The target was a YigZ family protein from Ulvibacterium marinum.

Target sequence: MEQKPHSYKTLARPSEAVLFTDRKSKFYGYAFPINKIEAIKPLIEDLWEKYPKANHVCYAWQLGVENVQYRTNDDGEPRNSAGSPIYGQIQSFEVTNVFVAVVRIFGGTKLGVGGLIHAYRTTAKLALEASTIIEKRLKVCLELTFEYQTLDQVMRTIKRQKLEVISQTLEMHCNVVVQLNKTEAEKIQEILGRVPGLVTKKLD

Starting nanobody, numbered sequentially along the chain: EVKLVESGGGLVQPGGSLRLSCAASGSLSSLVLVGWYRQTPGKQRDLVADIWSDGSINYGDSVKGRFTISRDNTKNTVYLQMNSLKPEDTAVYYCYGYRISSGEYWGQGTQVTVSS

A model of the two together, with the target as the first chain:
């Protein structure tokens, strides 16, 4: 990508359940905002608990903006007939930090691979359409390293610039990590660079 | 079924603090997430803060650093500690919950007014 983004789209909250029916099979769609992989397993477990008669819980997820991670899962459907169509909708809606799942209850009539692709794609689309999509600003972290005698000046600058502290170790050798909007990073690094003895490092 | 009831709203001066409580009639552990939204007249409900079942917490940009969400599983209650309140924080605050089996739960709302 030649141009790096300053913002991204995601979901405000979980979608309501949507239903797509094809030849008596029922496909229940859900879309969830996520910020880490560990959030996914509890959601899958909750879906199986709600739909104990489901034959498949298929899904796709994507995390990140500049360094995207994603996964698709067909859960016993023919290869690439479920997870990939779902992921295609995540891409089409241009959202990230999302988990989209489709629960299938078999209706007694086989759909074939093309029918499954259509059903999973359509159900994922409906789930994302039922979601509230919001725009968030891309954030970056700065690691601040300094000696204890500089602490007061560093902390006053953090407060004045309203920087969010996400971790700190305040000993002889101090380390503080702050989070800020990517658009403000150059300005804030310049301001911090005027503090004697303070070393800043942008984290990825 | 889960029923959410808010309390703790009221009138406070700028710079003051309030603590909102949300009591759940059902188990909080059965919810995918619980949290707080707020609404001013004529606008959509905006996220204030939420806690997810995995422990993740999110804050709206305008309240980050001033508000703290927490929960007490033994009391089946979600709290919102609001510090350094501003007139712009004046709104009806709604407790929100989500469960896959039944969808969204909203409380009735509690008014918070920040005025001198």
């Amino acid at each position: 990508m030649e141009q790096k983004p300053h913002s991204y789209k995601t979901l405000a909250r979980p979608s309501e359940a949507v239903l797509f029916t094809d030849r008596k099979s029922k496909f229940y769609g859900y879309a969830f905002p996520i910020n880490k992989i560990e959030a996914i397993k509890p959601l899958i477990e909750d879906l199986w608990e709600k739909y104990p008669k489901a034959n498949h819980v298929c899904y796709a997820w994507q995390l990140g903006v500049e360094n995207v991670q994603y996964r698709t899962n067909d859960d016993g459907e023919p290869r690439n007939s479920a997870g990939s169509p779902i992921y295609g909708q995540i891409q089409s809606f241009e959202v990230t930090n999302v988990f989209v799942a489709v629960v299938r209850i078999f209706g007694g009539t086989k759909l074939g691979v093309g029918g499954l692709i259509h059903a999973y794609r359509t159900t994922a689309k409906l789930a994302l359409e039922a979601s509230t999509i919001i725009e968030k600003r891309l954030k970056v972290c700065l690691e601040l390293t300094f000696e204890y005698q500089t602490l007061d000046q560093v902390m006053r600058t953090i407060k004045r610039q309203k920087l969010e502290v996400i971790s700190q170790t305040l000993e002889m050798h101090c380390n503080v990590v702050v989070q800020l909007n990517k658009t403000e990073a150059e300005k804030i690094q310049e301001i911090l660079g005027r503090v004697p003895g303070l070393v800043t490092k942008k984290l990825d | 079924e889960v029923k959410l009831v808010e309390s703790g709203g009221g009138l406070v001066q700028p710079g003051g603090s309030l603590r909102l409580s949300c009591a759940a009639s059902g188990s909080l552990s059965s919810l995918v997430l619980v949290g707080w939204y707020r609404q001013t007249p004529g606008k959509q409900r905006d996220l204030v803060a939420d806690i997810w079942s995995d422990g993740s917490i999110n804050y709206g940009d305008s309240v980050k650093g001033r508000f703290t969400i927490s929960r007490d599983n033994t009391k089946n209650t979600v709290y919102l500690q609001m510090n350094s309140l501003k007139p712009e924080d004046t709104a009806v605050y709604y407790c929100y919950g989500y469960r896959i089996s039944s969808g969204e739960y909203w409380g009735q709302g509690t008014q918070v007014t920040v005025s001198s």

All structures and changes in binding described here were computed, and none was measured.

The first variant changed the binder's aspartate 54 to serine in CDR2, where the aspartate had formed a salt bridge with target Lys36. It was predicted to bind better and became the parent. Ser54 lay against Pro42 on a target helix, a spot that may suit a small, neutral side chain. The binder's framework also lost contacts with target Lys139 and Glu164, both attractive and repulsive, so the gain may not have been purely local.

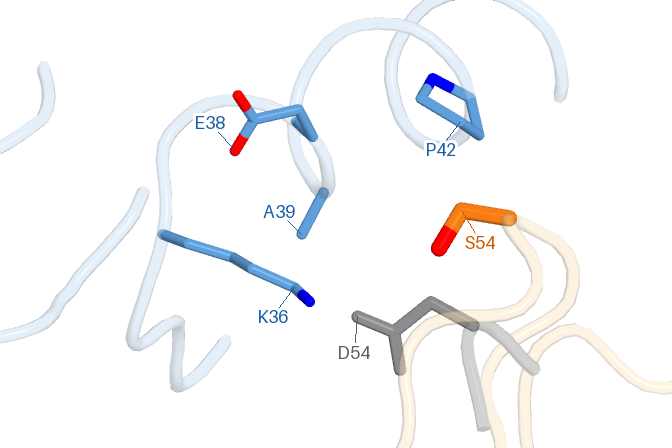
Aspartate 54 to serine near target Lys36, Glu38, Ala39 and Pro42, with the old side chain gray, the new one orange and target residues blue. Here and below, any dashes link polar atoms that lie close in one sampled model; a bond that most other predictions lack is treated as absent in the text.

Serine 56 to threonine added a methyl group to a CDR2 residue that hydrogen-bonded to target Lys36. Carrying it, the binder was severely impaired in predicted binding and had no reliable pose. Threonine keeps the hydroxyl, and the contacts did not explain so large a loss.

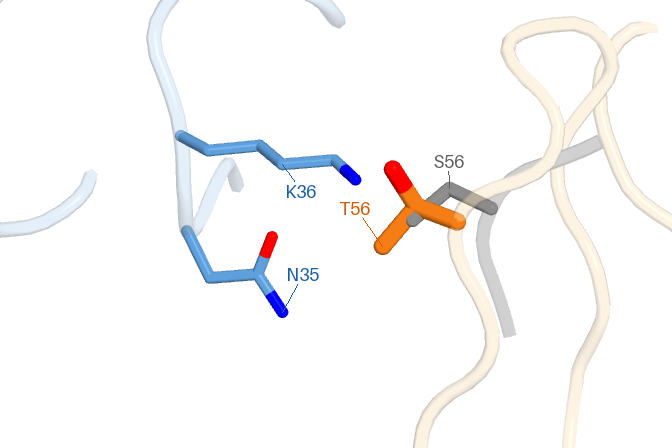
Serine 56 to threonine, with target Asn35 and Lys36.

Arginine 99 to aspartate reversed the charge of a CDR3 residue that had no consistent contact with the target. With this mutation, predicted affinity rose, and it was carried forward. Asp99 made no consistent contact in this model either. One possible explanation was electrostatic, since neighboring CDR3 residues lay against the target's positively charged Lys50.

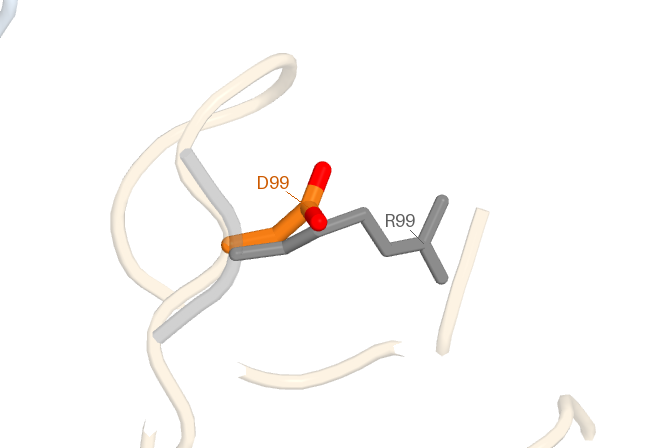
Arginine 99 to aspartate, with no target residue close enough to draw.

Glutamate 104 to glutamine removed the charge from a CDR3 residue that formed a salt bridge with target Arg13. The mutation left computed affinity about the same, and the parent was kept. Gln104 hydrogen-bonded to target Glu16 instead, which may have offset the lost bridge.

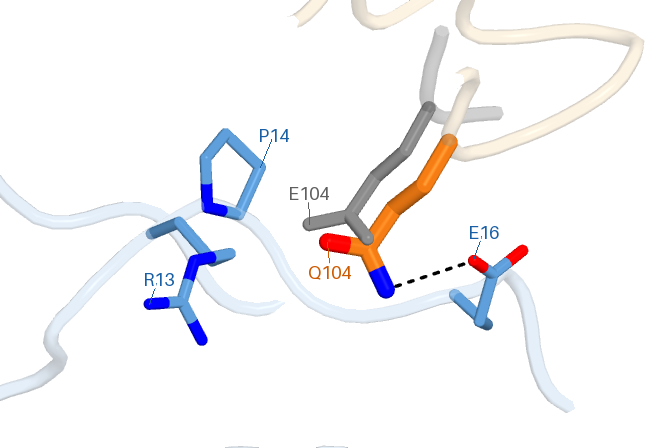
Glutamate 104 to glutamine, with target Arg13, Pro14 and Glu16.

Serine 56 to threonine was tried again, now on the parent containing Asp99, where the serine still hydrogen-bonded to target Lys36. This variant was predicted to bind about equally and was not adopted. Thr56 rested against Lys36 without the hydrogen bond. The earlier collapse therefore probably reflected a more fragile parent or an uncertain prediction, rather than a lack of room for threonine.

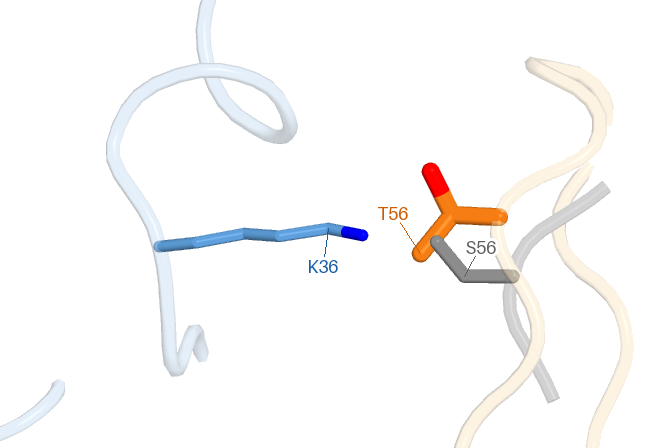
Serine 56 to threonine on the Asp99 parent, with target Lys36.

Serine 101 to asparagine lengthened a CDR3 side chain that sat against target Lys50. The modelled binding was weaker than the parent's, so the serine stayed. Asn101 kept that contact and added a backbone hydrogen bond to Lys50, while the binder's Ile100 gained contacts with target Phe32 and Lys50. These additions did not explain the loss, and they showed that a richer set of contacts need not mean a better prediction.

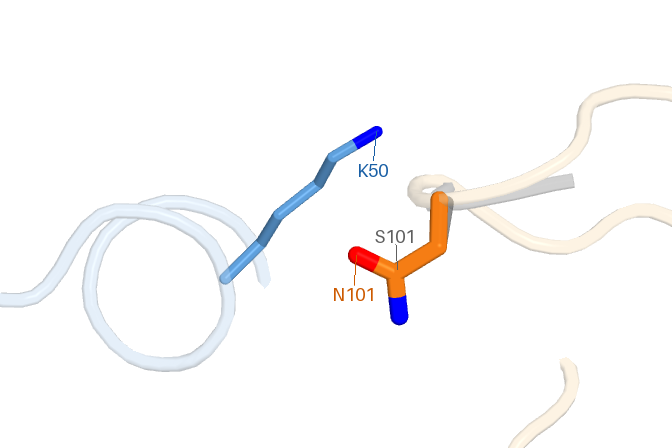
Serine 101 to asparagine, with target Lys50.

Tyrosine 96 to arginine replaced a ring at the base of CDR3 that lay against target Arg13. Predicted affinity fell sharply, and the binder could not be placed with confidence. An aromatic ring is a good partner for arginine's flat, charged group, whereas a second arginine would probably repel it.

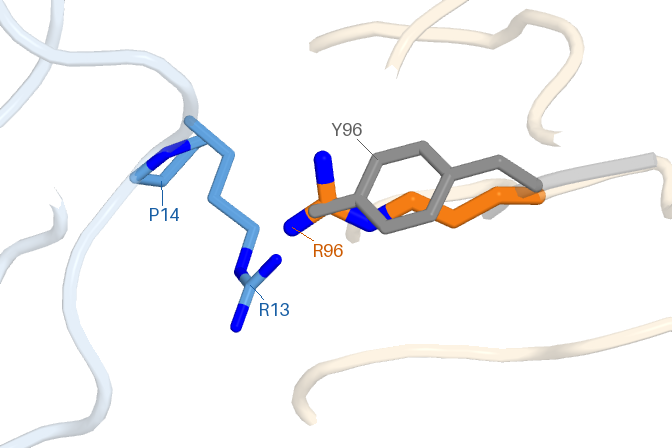
Tyrosine 96 to arginine, with target Arg13 and Pro14.

Tyrosine 98 to lysine altered a CDR3 residue that contacted target Pro14 and Phe32 and hydrogen-bonded to the backbone of Ser15. The mutation greatly lowered computed affinity and left no dependable pose. A flexible, charged chain was probably a poor substitute for a ring on this largely nonpolar patch.

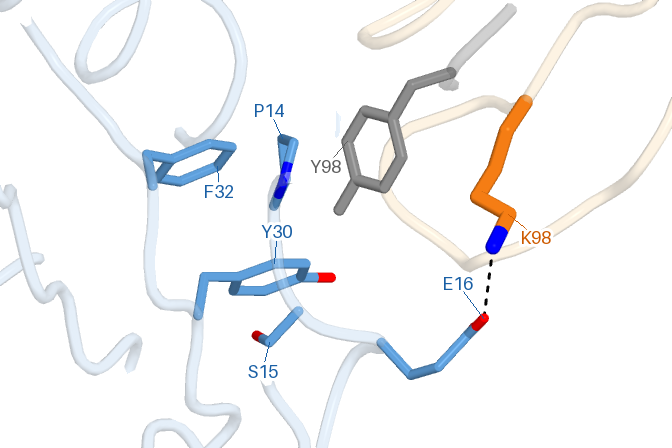
Tyrosine 98 to lysine, with target Pro14, Ser15, Glu16, Tyr30 and Phe32.

Tyrosine 98 to isoleucine put a branched hydrocarbon in place of the same ring beside target Pro14 and Phe32. This variant was predicted to bind far worse, again without a settled pose. Hydrophobicity alone seemed insufficient, perhaps because isoleucine lacks the ring's reach and flat face.

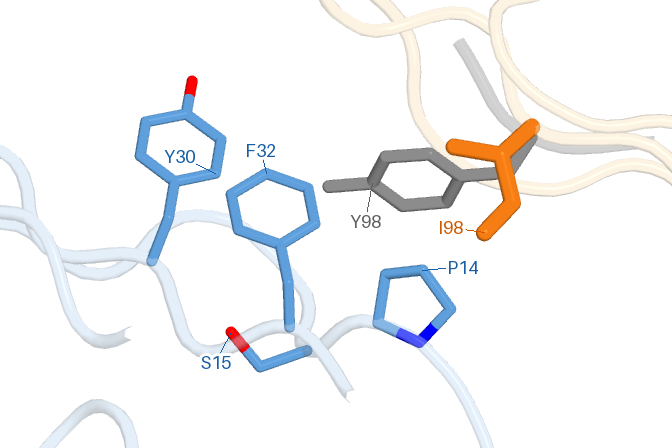
Tyrosine 98 to isoleucine, laid onto the parent's pose, with target Pro14, Ser15, Tyr30 and Phe32.

Serine 56 to tyrosine swapped the small CDR2 hydrogen-bonding partner of target Lys36 for a large aromatic residue. The binder was essentially unchanged in predicted binding, and the parent stood. Tyr56 spread across target Lys36, Glu38 and Ala39 and hydrogen-bonded to the backbone of Glu38. The site appeared to have room for bulk but to offer little in return.

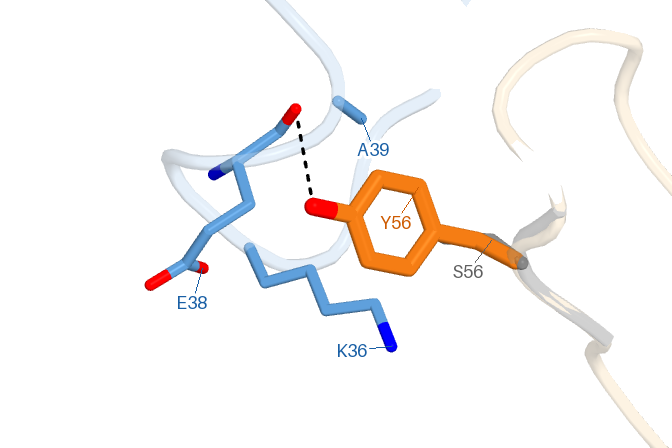
Serine 56 to tyrosine, with target Lys36, Glu38 and Ala39.

Serine 101 to threonine added a methyl group to the CDR3 residue touching target Lys50. Modelled affinity rose, and this variant became the parent. Thr101 still lay against Lys50 and found no new partner. Its methyl may have fitted the lysine's hydrocarbon stem or steadied the loop in a way that the longer, more polar asparagine could not.

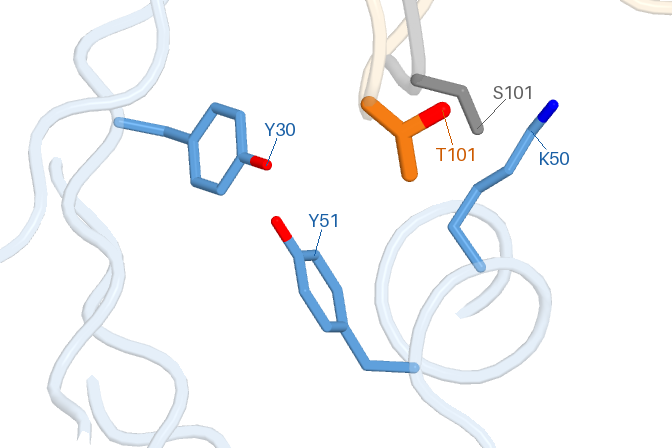
Serine 101 to threonine, with target Tyr30, Lys50 and Tyr51.

Leucine 33 to phenylalanine enlarged a CDR1 residue in contact with target Pro14. The mutation lowered predicted affinity drastically, and no convincing complex emerged. The binder's Trp52 and Tyr98 already bordered that proline, so another ring may have crowded the site.

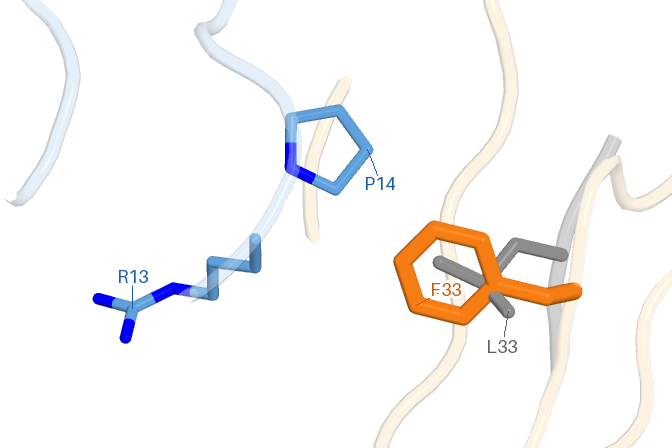
Leucine 33 to phenylalanine, with target Arg13 and Pro14.

Tyrosine 98 to phenylalanine kept the ring that contacted target Pro14 and Phe32 but removed the hydroxyl, the likely partner of the Ser15 backbone. The variant was expected to bind about equally and did not replace the parent. Phe98 lay against Pro14 and Ser15, without the hydrogen bond or the Phe32 contact. This suggested that the ring against Pro14 mattered most.

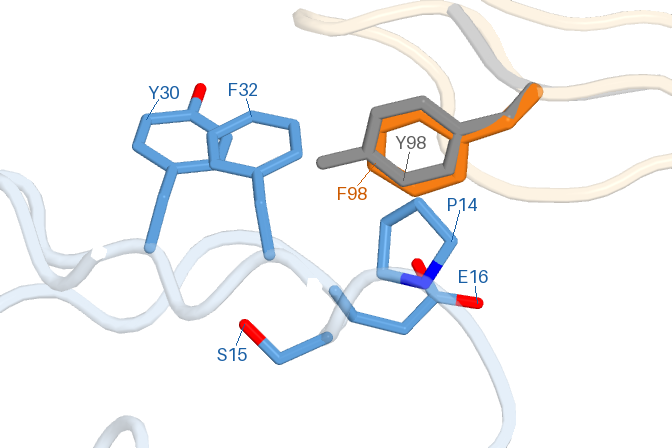
Tyrosine 98 to phenylalanine, with target Pro14, Ser15, Glu16, Tyr30 and Phe32.

Tyrosine 98 to asparagine exchanged the residue contacting target Pro14, Ser15 and Phe32 for a short amide. Carrying it, the binder was badly impaired in computed binding, and its position was unresolved. As with lysine and isoleucine, loss of the aromatic ring was the likely cause, and the ability to hydrogen-bond did not compensate.

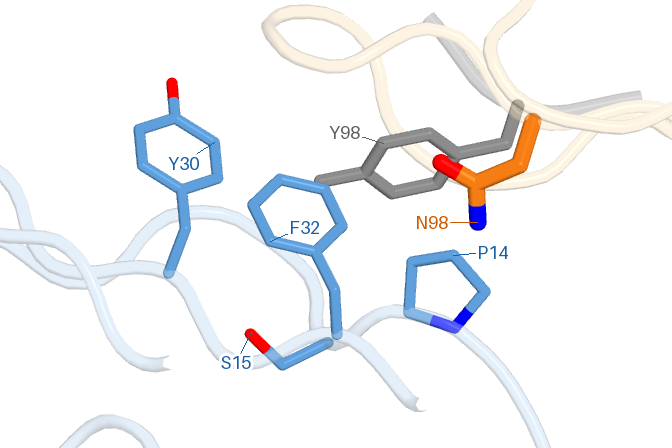
Tyrosine 98 to asparagine, with target Pro14, Ser15, Tyr30 and Phe32.

Isoleucine 100 to glutamate changed a CDR3 residue nestled between target Tyr30, on a strand, and Asp46, Leu47 and Lys50, on a helix. Its backbone also hydrogen-bonded to Tyr30. Predicted affinity fell steeply, with no trustworthy pose. Burying a carboxylate beside Leu47 and the like-charged Asp46 probably cost more than Lys50 could repay.

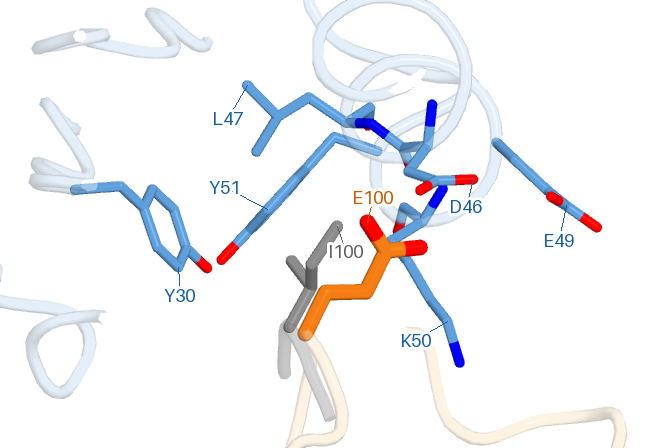
Isoleucine 100 to glutamate, laid onto the parent's pose, with target Tyr30, Asp46, Leu47, Glu49, Lys50 and Tyr51.

The best design combined aspartate 54 to serine, arginine 99 to aspartate and serine 101 to threonine. It was predicted to bind far better than the starting nanobody, with a confidently modelled interface. In this model Asp99 formed a salt bridge with target Lys50, consistent with the electrostatic explanation, and the binder's Asp61 again paired with target Lys139.

Final sequence: EVKLVESGGGLVQPGGSLRLSCAASGSLSSLVLVGWYRQTPGKQRDLVADIWSSGSINYGDSVKGRFTISRDNTKNTVYLQMNSLKPEDTAVYYCYGYDITSGEYWGQGTQVTVSS

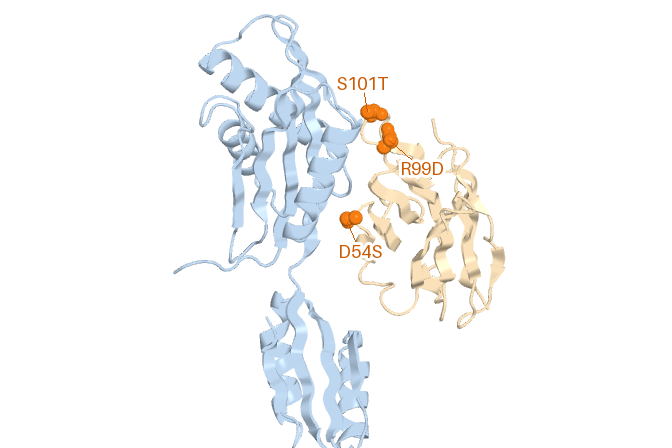
The final complex, with the target pale blue, the binder pale orange and side chains differing from the start as orange spheres.

Overall, the predictions favored a binder anchored on the target's Arg13–Pro14 loop and in the groove between Tyr30 and the helix bearing Leu47. At the loop, they favored tyrosine at binder position 96, an aromatic ring at 98 and leucine at 33, alongside the untested Trp52. In the groove, they favored hydrophobic Ile100, flanked by acidic Asp99 and compact Thr101 toward target Lys50. Serine was preferred to aspartate at 54, near target Pro42, while the alternatives at 56 and 104 brought no gain. The predictions weighed against a positive charge facing target Arg13, a nonaromatic residue at binder position 98, extra bulk at 33, asparagine at 101 and a carboxylate in the groove.